Researcher: The target is pentatricopeptide repeat-containing protein At1g61870, mitochondrial-like, from Cucurbita.

Target sequence: MVSKGVKPNSSSYDAIIHGYGNVGDIELATKVLKSMLEDGHVSPSSRIYYSLIRSMVKEGEFDLALETCREIIKRRWVPPFEAMEGLVRGLVCISKVEEAKEVVEKTKKMLKGPAMDSWGKIEAALSL

Starting minibinder: SREIREIIREIKEFFRKSREQLREFREEMKEIRKEVRKSDNPGENRIEAKLLAFLLRILMKLLRSQDPRNQRRIKRIMKRILRFIMEILL

Predicted structure:
């Protein structure tokens, strides 16, 4: 890694993380996010985390997606429902049912209207 | 640099079918150059990083509308851009 005297701005970090996510390299996307946090000059936006968790779920990185979900919730952001559905289905698929219940329980407190009904259907389908 | 010019040429090939998309690409390139001229930090690495980030965003938009063959080509170009960005910024 070559350190420059000029640090990337938020827009540049966003592009890099989205780019690595889009090419399926979750490991490098996560390393760039870590560099952003250690840099301290800019703070990650919810958009970066939402992009990352979507990519993690798409690539089947459910343990990492769970950690990212916990971070989104800790930051008091509302996780995107479609990503949370994919994460819950993925966790059940790898026999991590208690973790799936955690995601459902924590995200239900943030939902209203149609998304609430959708969770009900998903819980029933997955015997949660 | 020479590698960046080659990447731009490859991206323009995806716009050959649409004059409107090529016009939009050129207008955004023009806005990036204008923004850099207004910047307090005109260093070459800063200019290249902004240009590469823009090209990456364009490719991500294209990726959503392309068939699988073109998606693979776009991803290869994106990986080249990401390597350049990492060398410059991180």

Modeller: All structures and outcomes here are computed predictions, not assay measurements.

Researcher: What does R69E do in the binder's helix 4?

Modeller: Computed binding stays about level, so the starting design remains the baseline. The substitution reverses a charge, but neither arginine nor glutamate keeps in contact with the target.

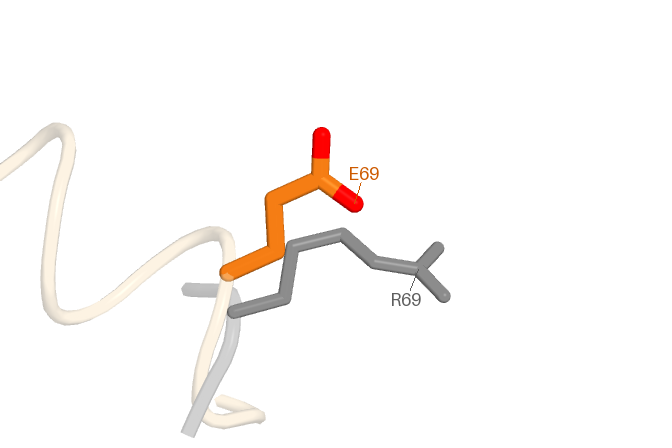
R69E, with the old side chain gray and the new one orange; target residues, blue in close-ups, are too distant to appear here. Dashes in these pictures mark polar contacts in a single prediction; the text goes by what most predictions agree on, which may be fewer bonds.

Researcher: And K38E, in helix 2?

Modeller: It is expected to make little difference and is not kept. This position also lies away from the interface, whichever charge it carries.

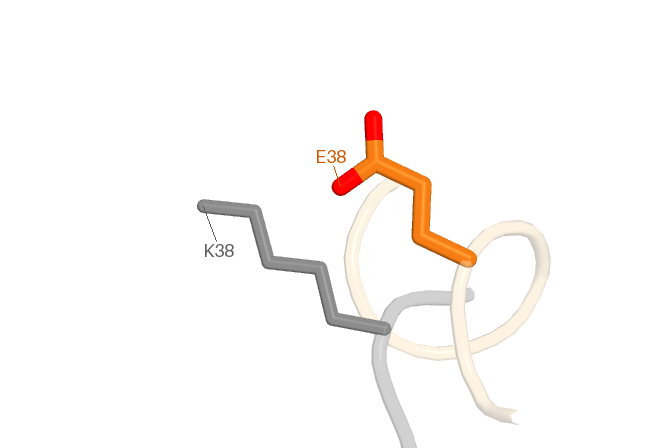
K38E, with the old binder laid onto the new pose and no target residue close enough to draw.

Researcher: What about L90F, in the loop at the binder's end?

Modeller: That is predicted to strengthen binding. Leucine rests against target V32, whereas phenylalanine meets target Y13 and S35. The larger, flat ring probably covers this patch better, and tyrosine offers it an aromatic partner. L90F enters the baseline.

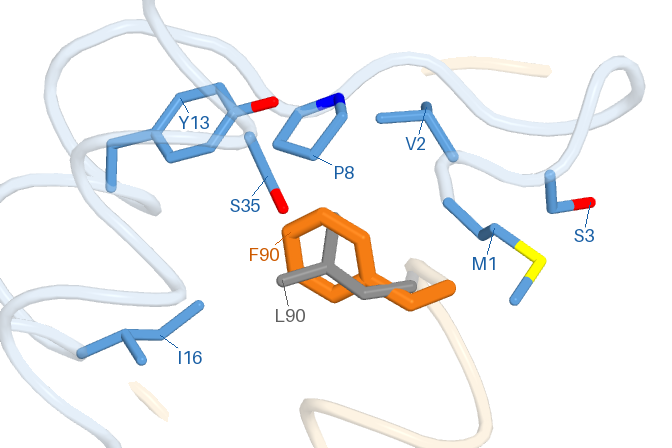
L90F among target residues including P8, Y13, I16 and S35.

Researcher: Next to it, in helix 4, what happens with L89G?

Modeller: The modelled interaction gets weaker, so leucine stays. It lies against target P8, while glycine only grazes target V2 and K4. Binder L56 and F90 gain contact with target I16, and binder M60 with target A15, but binder K75 loses target V23. Glycine removes a hydrophobic side chain and tends to loosen helices; either could contribute.

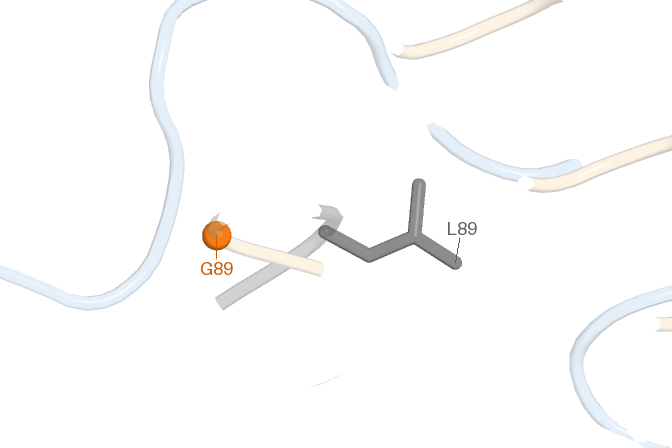
L89G, with the old binder laid onto the new pose and no target residue within drawing range.

Researcher: Suppose helix 4 takes L82I and L89I together.

Modeller: That design is far less likely to bind, by the model, and is dropped. In the baseline, binder L82 nestles among target I16, G19 and Y20, and binder L89 meets target P8. The variant cannot be placed reliably, so its contacts are unknown. Isoleucine branches closer to the backbone and may fit poorly, but neither substitution can be blamed alone.

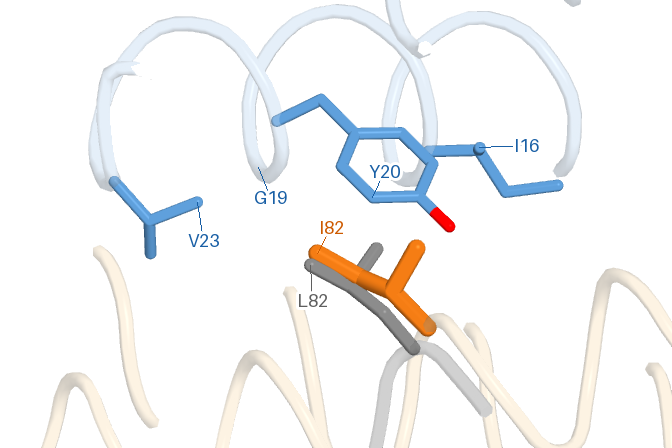
L82I beside target I16, G19, Y20 and V23.

Researcher: How about K79R with E87R, in the same helix?

Modeller: Computed binding goes up, and both join the baseline. Arginine 79 keeps the lysine's contact with target V23 and adds a hydrogen bond to that residue's backbone, a job that suits its long reach and several donor groups. Binder position 87 has no lasting target partner before or after. The new bond is a plausible cause, although E87R may contribute.

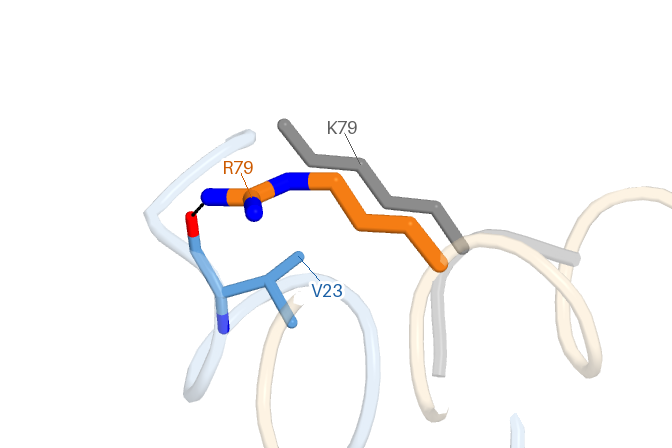
K79R beside target V23.

Researcher: In helix 3, what comes of L56F and R57K?

Modeller: The pair is expected to hurt greatly, so the baseline stands. Binder L56 lies over target A15 and G19, and binder R57 hydrogen-bonds to target S11. With the substitutions, no trustworthy arrangement emerges. The ring may be too bulky, or the shorter lysine may miss the serine; this design cannot separate those possibilities.

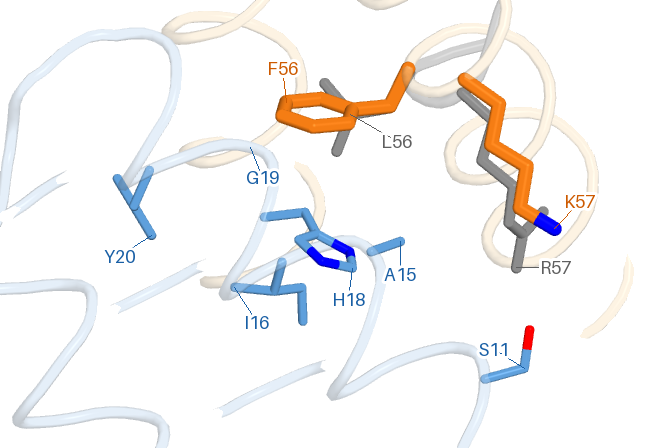
L56F and R57K laid onto the earlier design's pose, near target residues including S11, A15 and G19.

Researcher: What about R5E in helix 1 with I85L in helix 4?

Modeller: The modelled interaction gets stronger, and both are carried forward. Binder position 5 stays off the interface, while position 85 touches target I16 with either side chain. Binder L82 gains target V23 and binder M86 gains target I16. Meanwhile, binder R57 loses its hydrogen bond to target S11, and binder L63 and L89 lose target N22 and P8, respectively. Leucine may let helix 4 settle better, but its effect is not isolated from R5E.

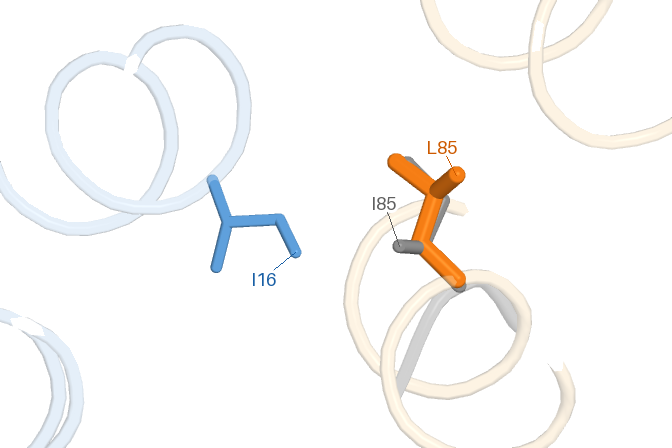
I85L beside target I16.

Researcher: And E3D, in helix 1?

Modeller: Predicted binding is essentially unchanged, as is the baseline. The acidic side chain gets shorter at a position that engages the target in neither form.

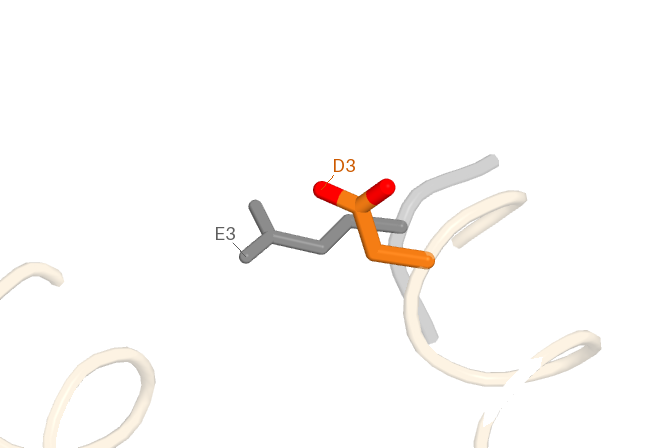
E3D, with no target residue near enough to show.

Researcher: What do R79M and R83L do in helix 4?

Modeller: They are predicted to weaken binding sharply and are discarded. Methionine 79 still touches target V23, but cannot donate the hydrogen bond that arginine makes to its backbone. Binder position 83 only brushes target Y20 either way, and the binder shifts on the target. This fits a useful role for that bond, though the loss of R83 could matter too.

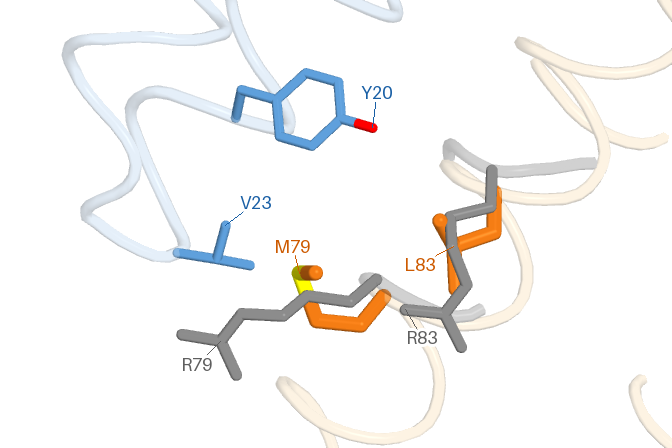
R79M and R83L with target Y20 and V23.

Researcher: Staying in that helix, how do L82V and L85M fare?

Modeller: Computed binding goes down, so both leucines remain. Valine 82 keeps target I16, G19 and Y20 but no longer reaches target V23. Methionine 85 retains the contact with target I16. Binder R79 gains a salt bridge to target D25, without rescuing the design. Valine, like isoleucine, branches near the backbone and may suit position 82 less well, but each comes with a second substitution.

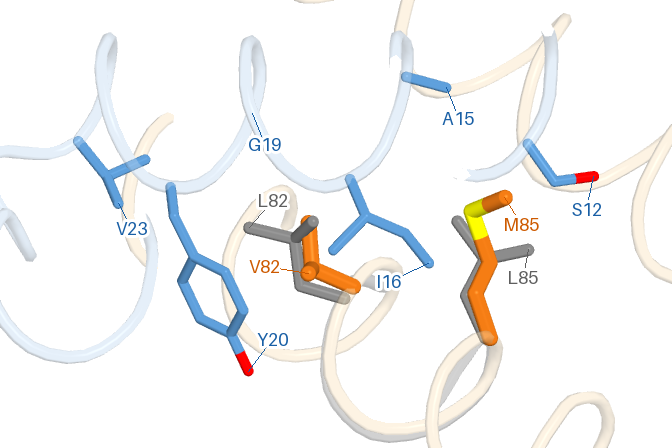
L82V and L85M among target residues including I16, G19, Y20 and V23.

Researcher: What if the only substitution is L85F?

Modeller: The modelled interaction is about as strong as before, and L85 stays. The ring keeps target I16 and adds target S12, while binder L89 regains target P8. There seems to be room for a larger hydrophobic residue, but the added contacts bring no clear benefit.

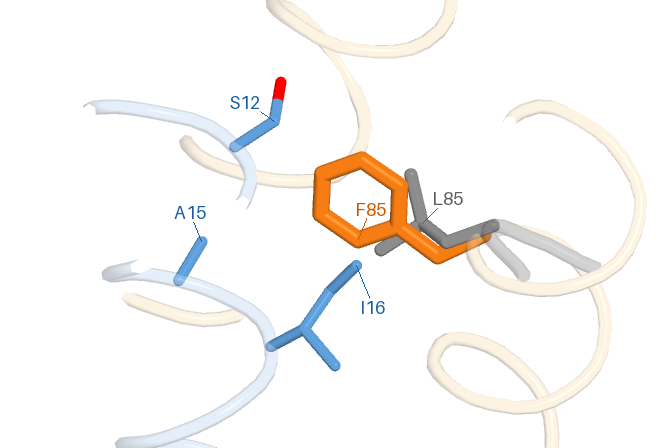
L85F beside target S12, A15 and I16.

Researcher: And R46E, in helix 3?

Modeller: It is expected neither to help nor to hurt, so it is left out. Arginine leans on target V6, which glutamate hardly reaches. That contact apparently contributes little.

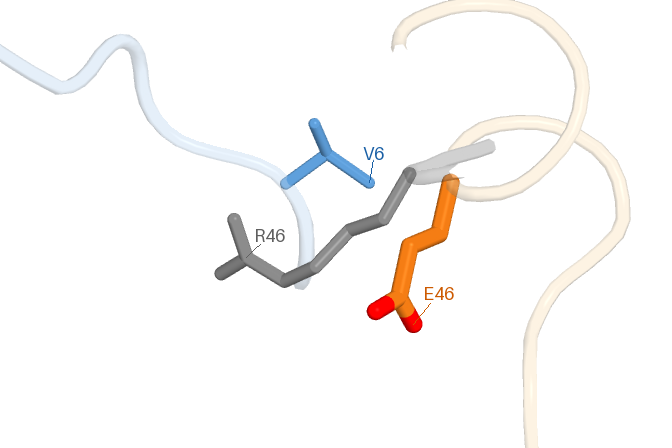
R46E beside target V6.

Researcher: What about M86Y in helix 4 with F90W in the end loop?

Modeller: By the model, that design is less likely to bind, and the baseline holds. Methionine 86 fits against target I16, Y20 and V32, whereas tyrosine only skims target Y20 and L28. Tryptophan 90 keeps the phenylalanine's current partners, target P8 and Y13, and adds target I16 and V32. Elsewhere, binder R57 regains its bond to target S11, binder M60 trades target N22 for A15, and binder K75 approaches the likewise positive target K58. Losing the flexible methionine's fit, or that repulsion, may outweigh the gains, but the two substitutions cannot be judged separately.

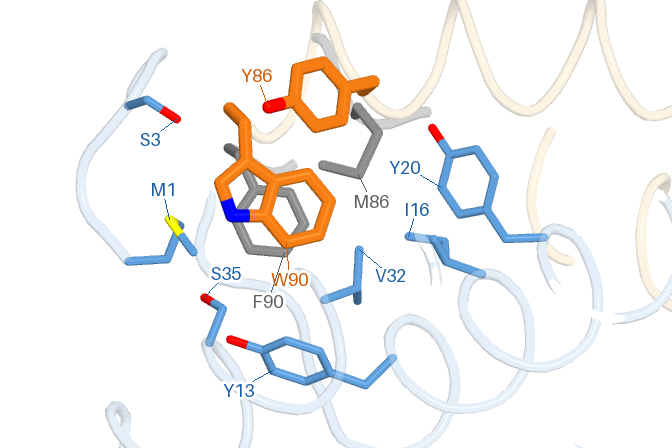
M86Y and F90W among target residues including Y13, I16, Y20 and V32.

Researcher: Back in helix 3, what does L56F do by itself?

Modeller: Computed binding goes down steeply, so leucine is retained. In this baseline it sits lightly over target A15 and G19, while phenylalanine presses against G19. Glycine has no side chain, so helices can approach closely there, and a rigid ring may obstruct that approach. L56F alone could therefore account for the earlier loss alongside R57K, though that does not show lysine to be harmless.

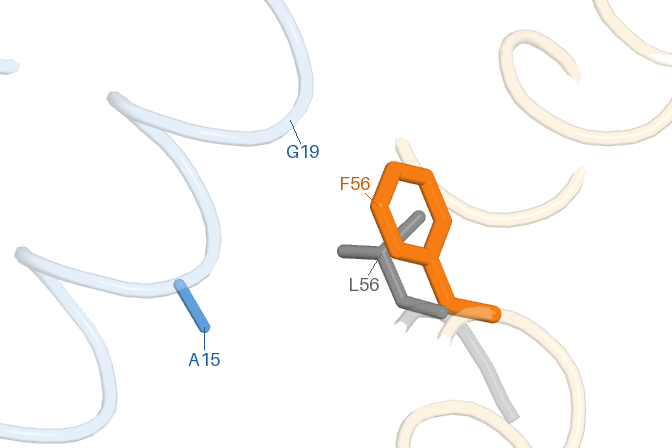
L56F beside target A15 and G19.

Researcher: How about R46L in helix 3 with M78Q in helix 4?

Modeller: The modelled interaction gets much weaker, and neither is adopted. Beforehand, binder R46 touches target V6 and binder M78 touches target V23; afterwards, the placement is too uncertain to read. Since position 46 tolerates glutamate, suspicion falls on putting polar glutamine against the hydrophobic target V23, but R46L is not ruled out.

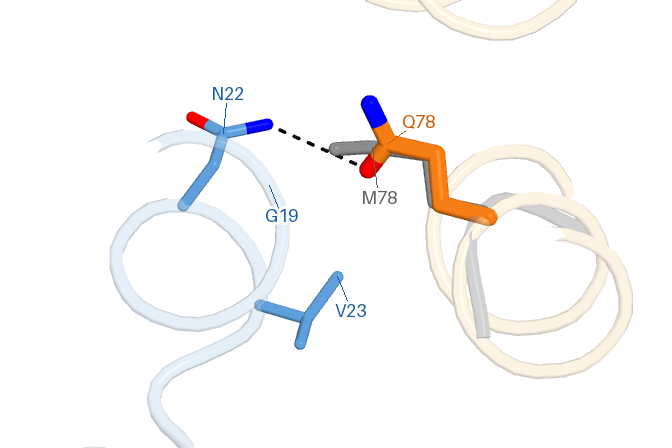
M78Q near target G19, N22 and V23.

Researcher: What happens with A53I, in helix 3?

Modeller: It is expected to help and becomes part of the baseline. Alanine scarcely reaches target A15, whereas isoleucine sits against both target S12 and A15. Binder L56 also settles onto target G19, binder R57 recovers its hydrogen bond to target S11, and binder L63 returns to target N22. The larger side chain probably fills a gap over small target residues and steadies helix 3.

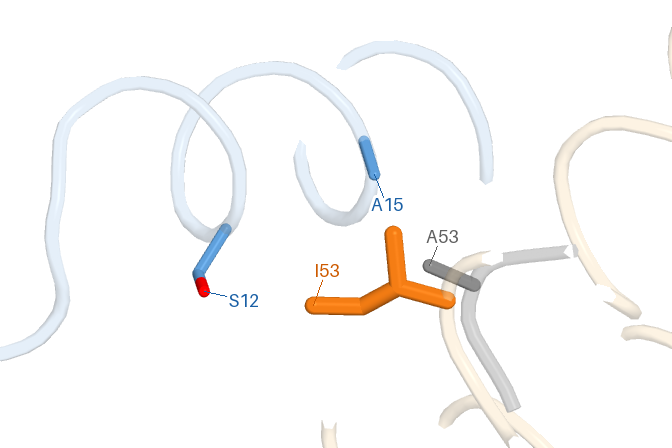
A53I beside target S12 and A15.

Researcher: And D40P, in a binder loop?

Modeller: Computed binding hardly moves, so aspartate stays. Proline restricts the backbone, but neither residue has a persistent partner on the target.

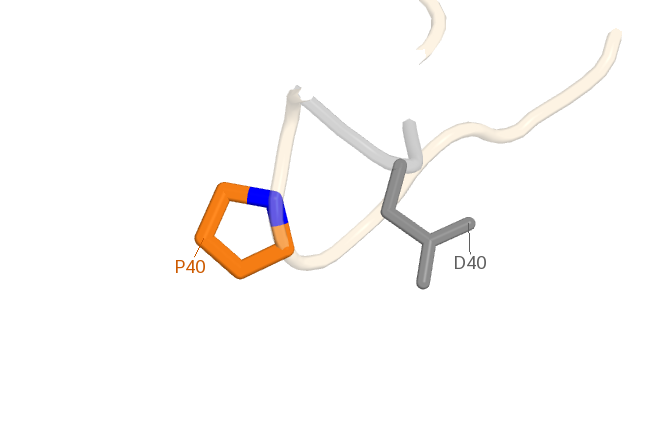
D40P, with the old binder laid onto the new pose and no target residue close enough to appear.

Researcher: What does K38E in helix 2 do on this baseline?

Modeller: The design is about equally likely to bind, by the model, and lysine remains. As before, both side chains stay clear of the target.

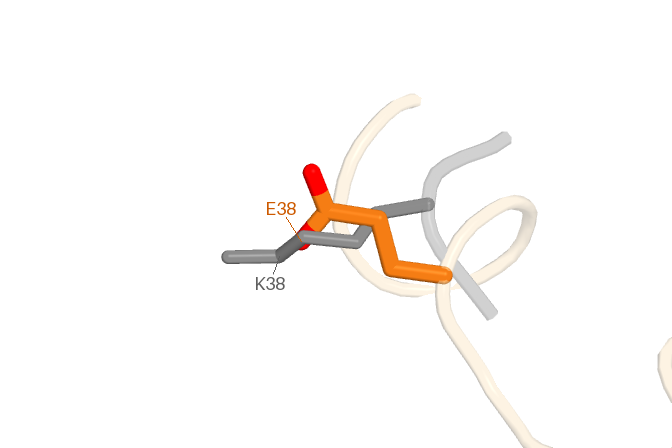
K38E, with no target residue in drawing range.

Researcher: Which design is best overall?

Modeller: The one carrying R5E, A53I, K79R, I85L, E87R and L90F. It is predicted to bind far better than the starting design, and its interface is modelled with confidence.

Final sequence: SREIEEIIREIKEFFRKSREQLREFREEMKEIRKEVRKSDNPGENRIEAKLLIFLLRILMKLLRSQDPRNQRRIKRIMRRILRFLMRILF

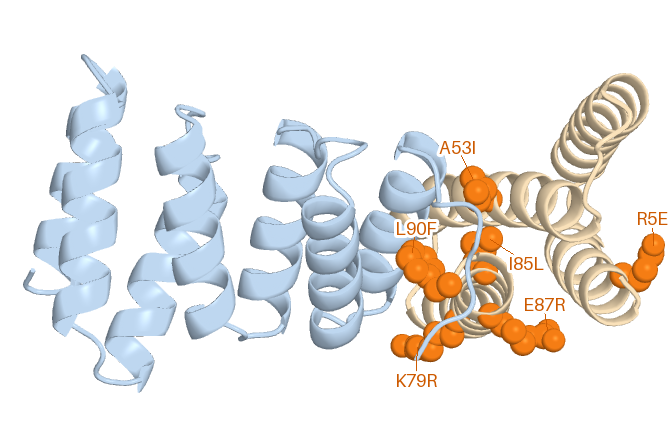
The whole final complex, with the target pale blue, the binder pale orange and side chains that differ from the start as orange spheres.

Researcher: So what does this target want from a binder?

Modeller: The predictions favor a mostly hydrophobic face on binder helices 3 and 4, edged by hydrogen bonds. On helix 3, they favor isoleucine over alanine at 53, against target S12 and A15, and leucine at 56, over target A15 and G19. Binder M60 covers target H18 and N22, with binder L63 also on N22. Binder R57 bonds to target S11, though one improved design does without that bond.

On helix 4, binder K75, M78 and R79 gather around target V23, with arginine supplying a hydrogen bond to its backbone. Leucine at 82 fits target I16, G19 and Y20. Position 85 accepts leucine or phenylalanine against target I16, and flexible methionine at 86 meets target Y20 and V32. At the binder's end, the predictions favor leucine over glycine at 89, and phenylalanine at 90 against target P8 and Y13.

The clearest things to avoid are phenylalanine at 56 and glycine at 89. Paired substitutions also cast doubt on isoleucine or valine at 82, glutamine at 78, methionine at 79, and larger rings at 86 and 90 together. Single substitutions away from the interface leave computed binding about where it is, and extra contacts appear useful only when the side chain's shape suits the site.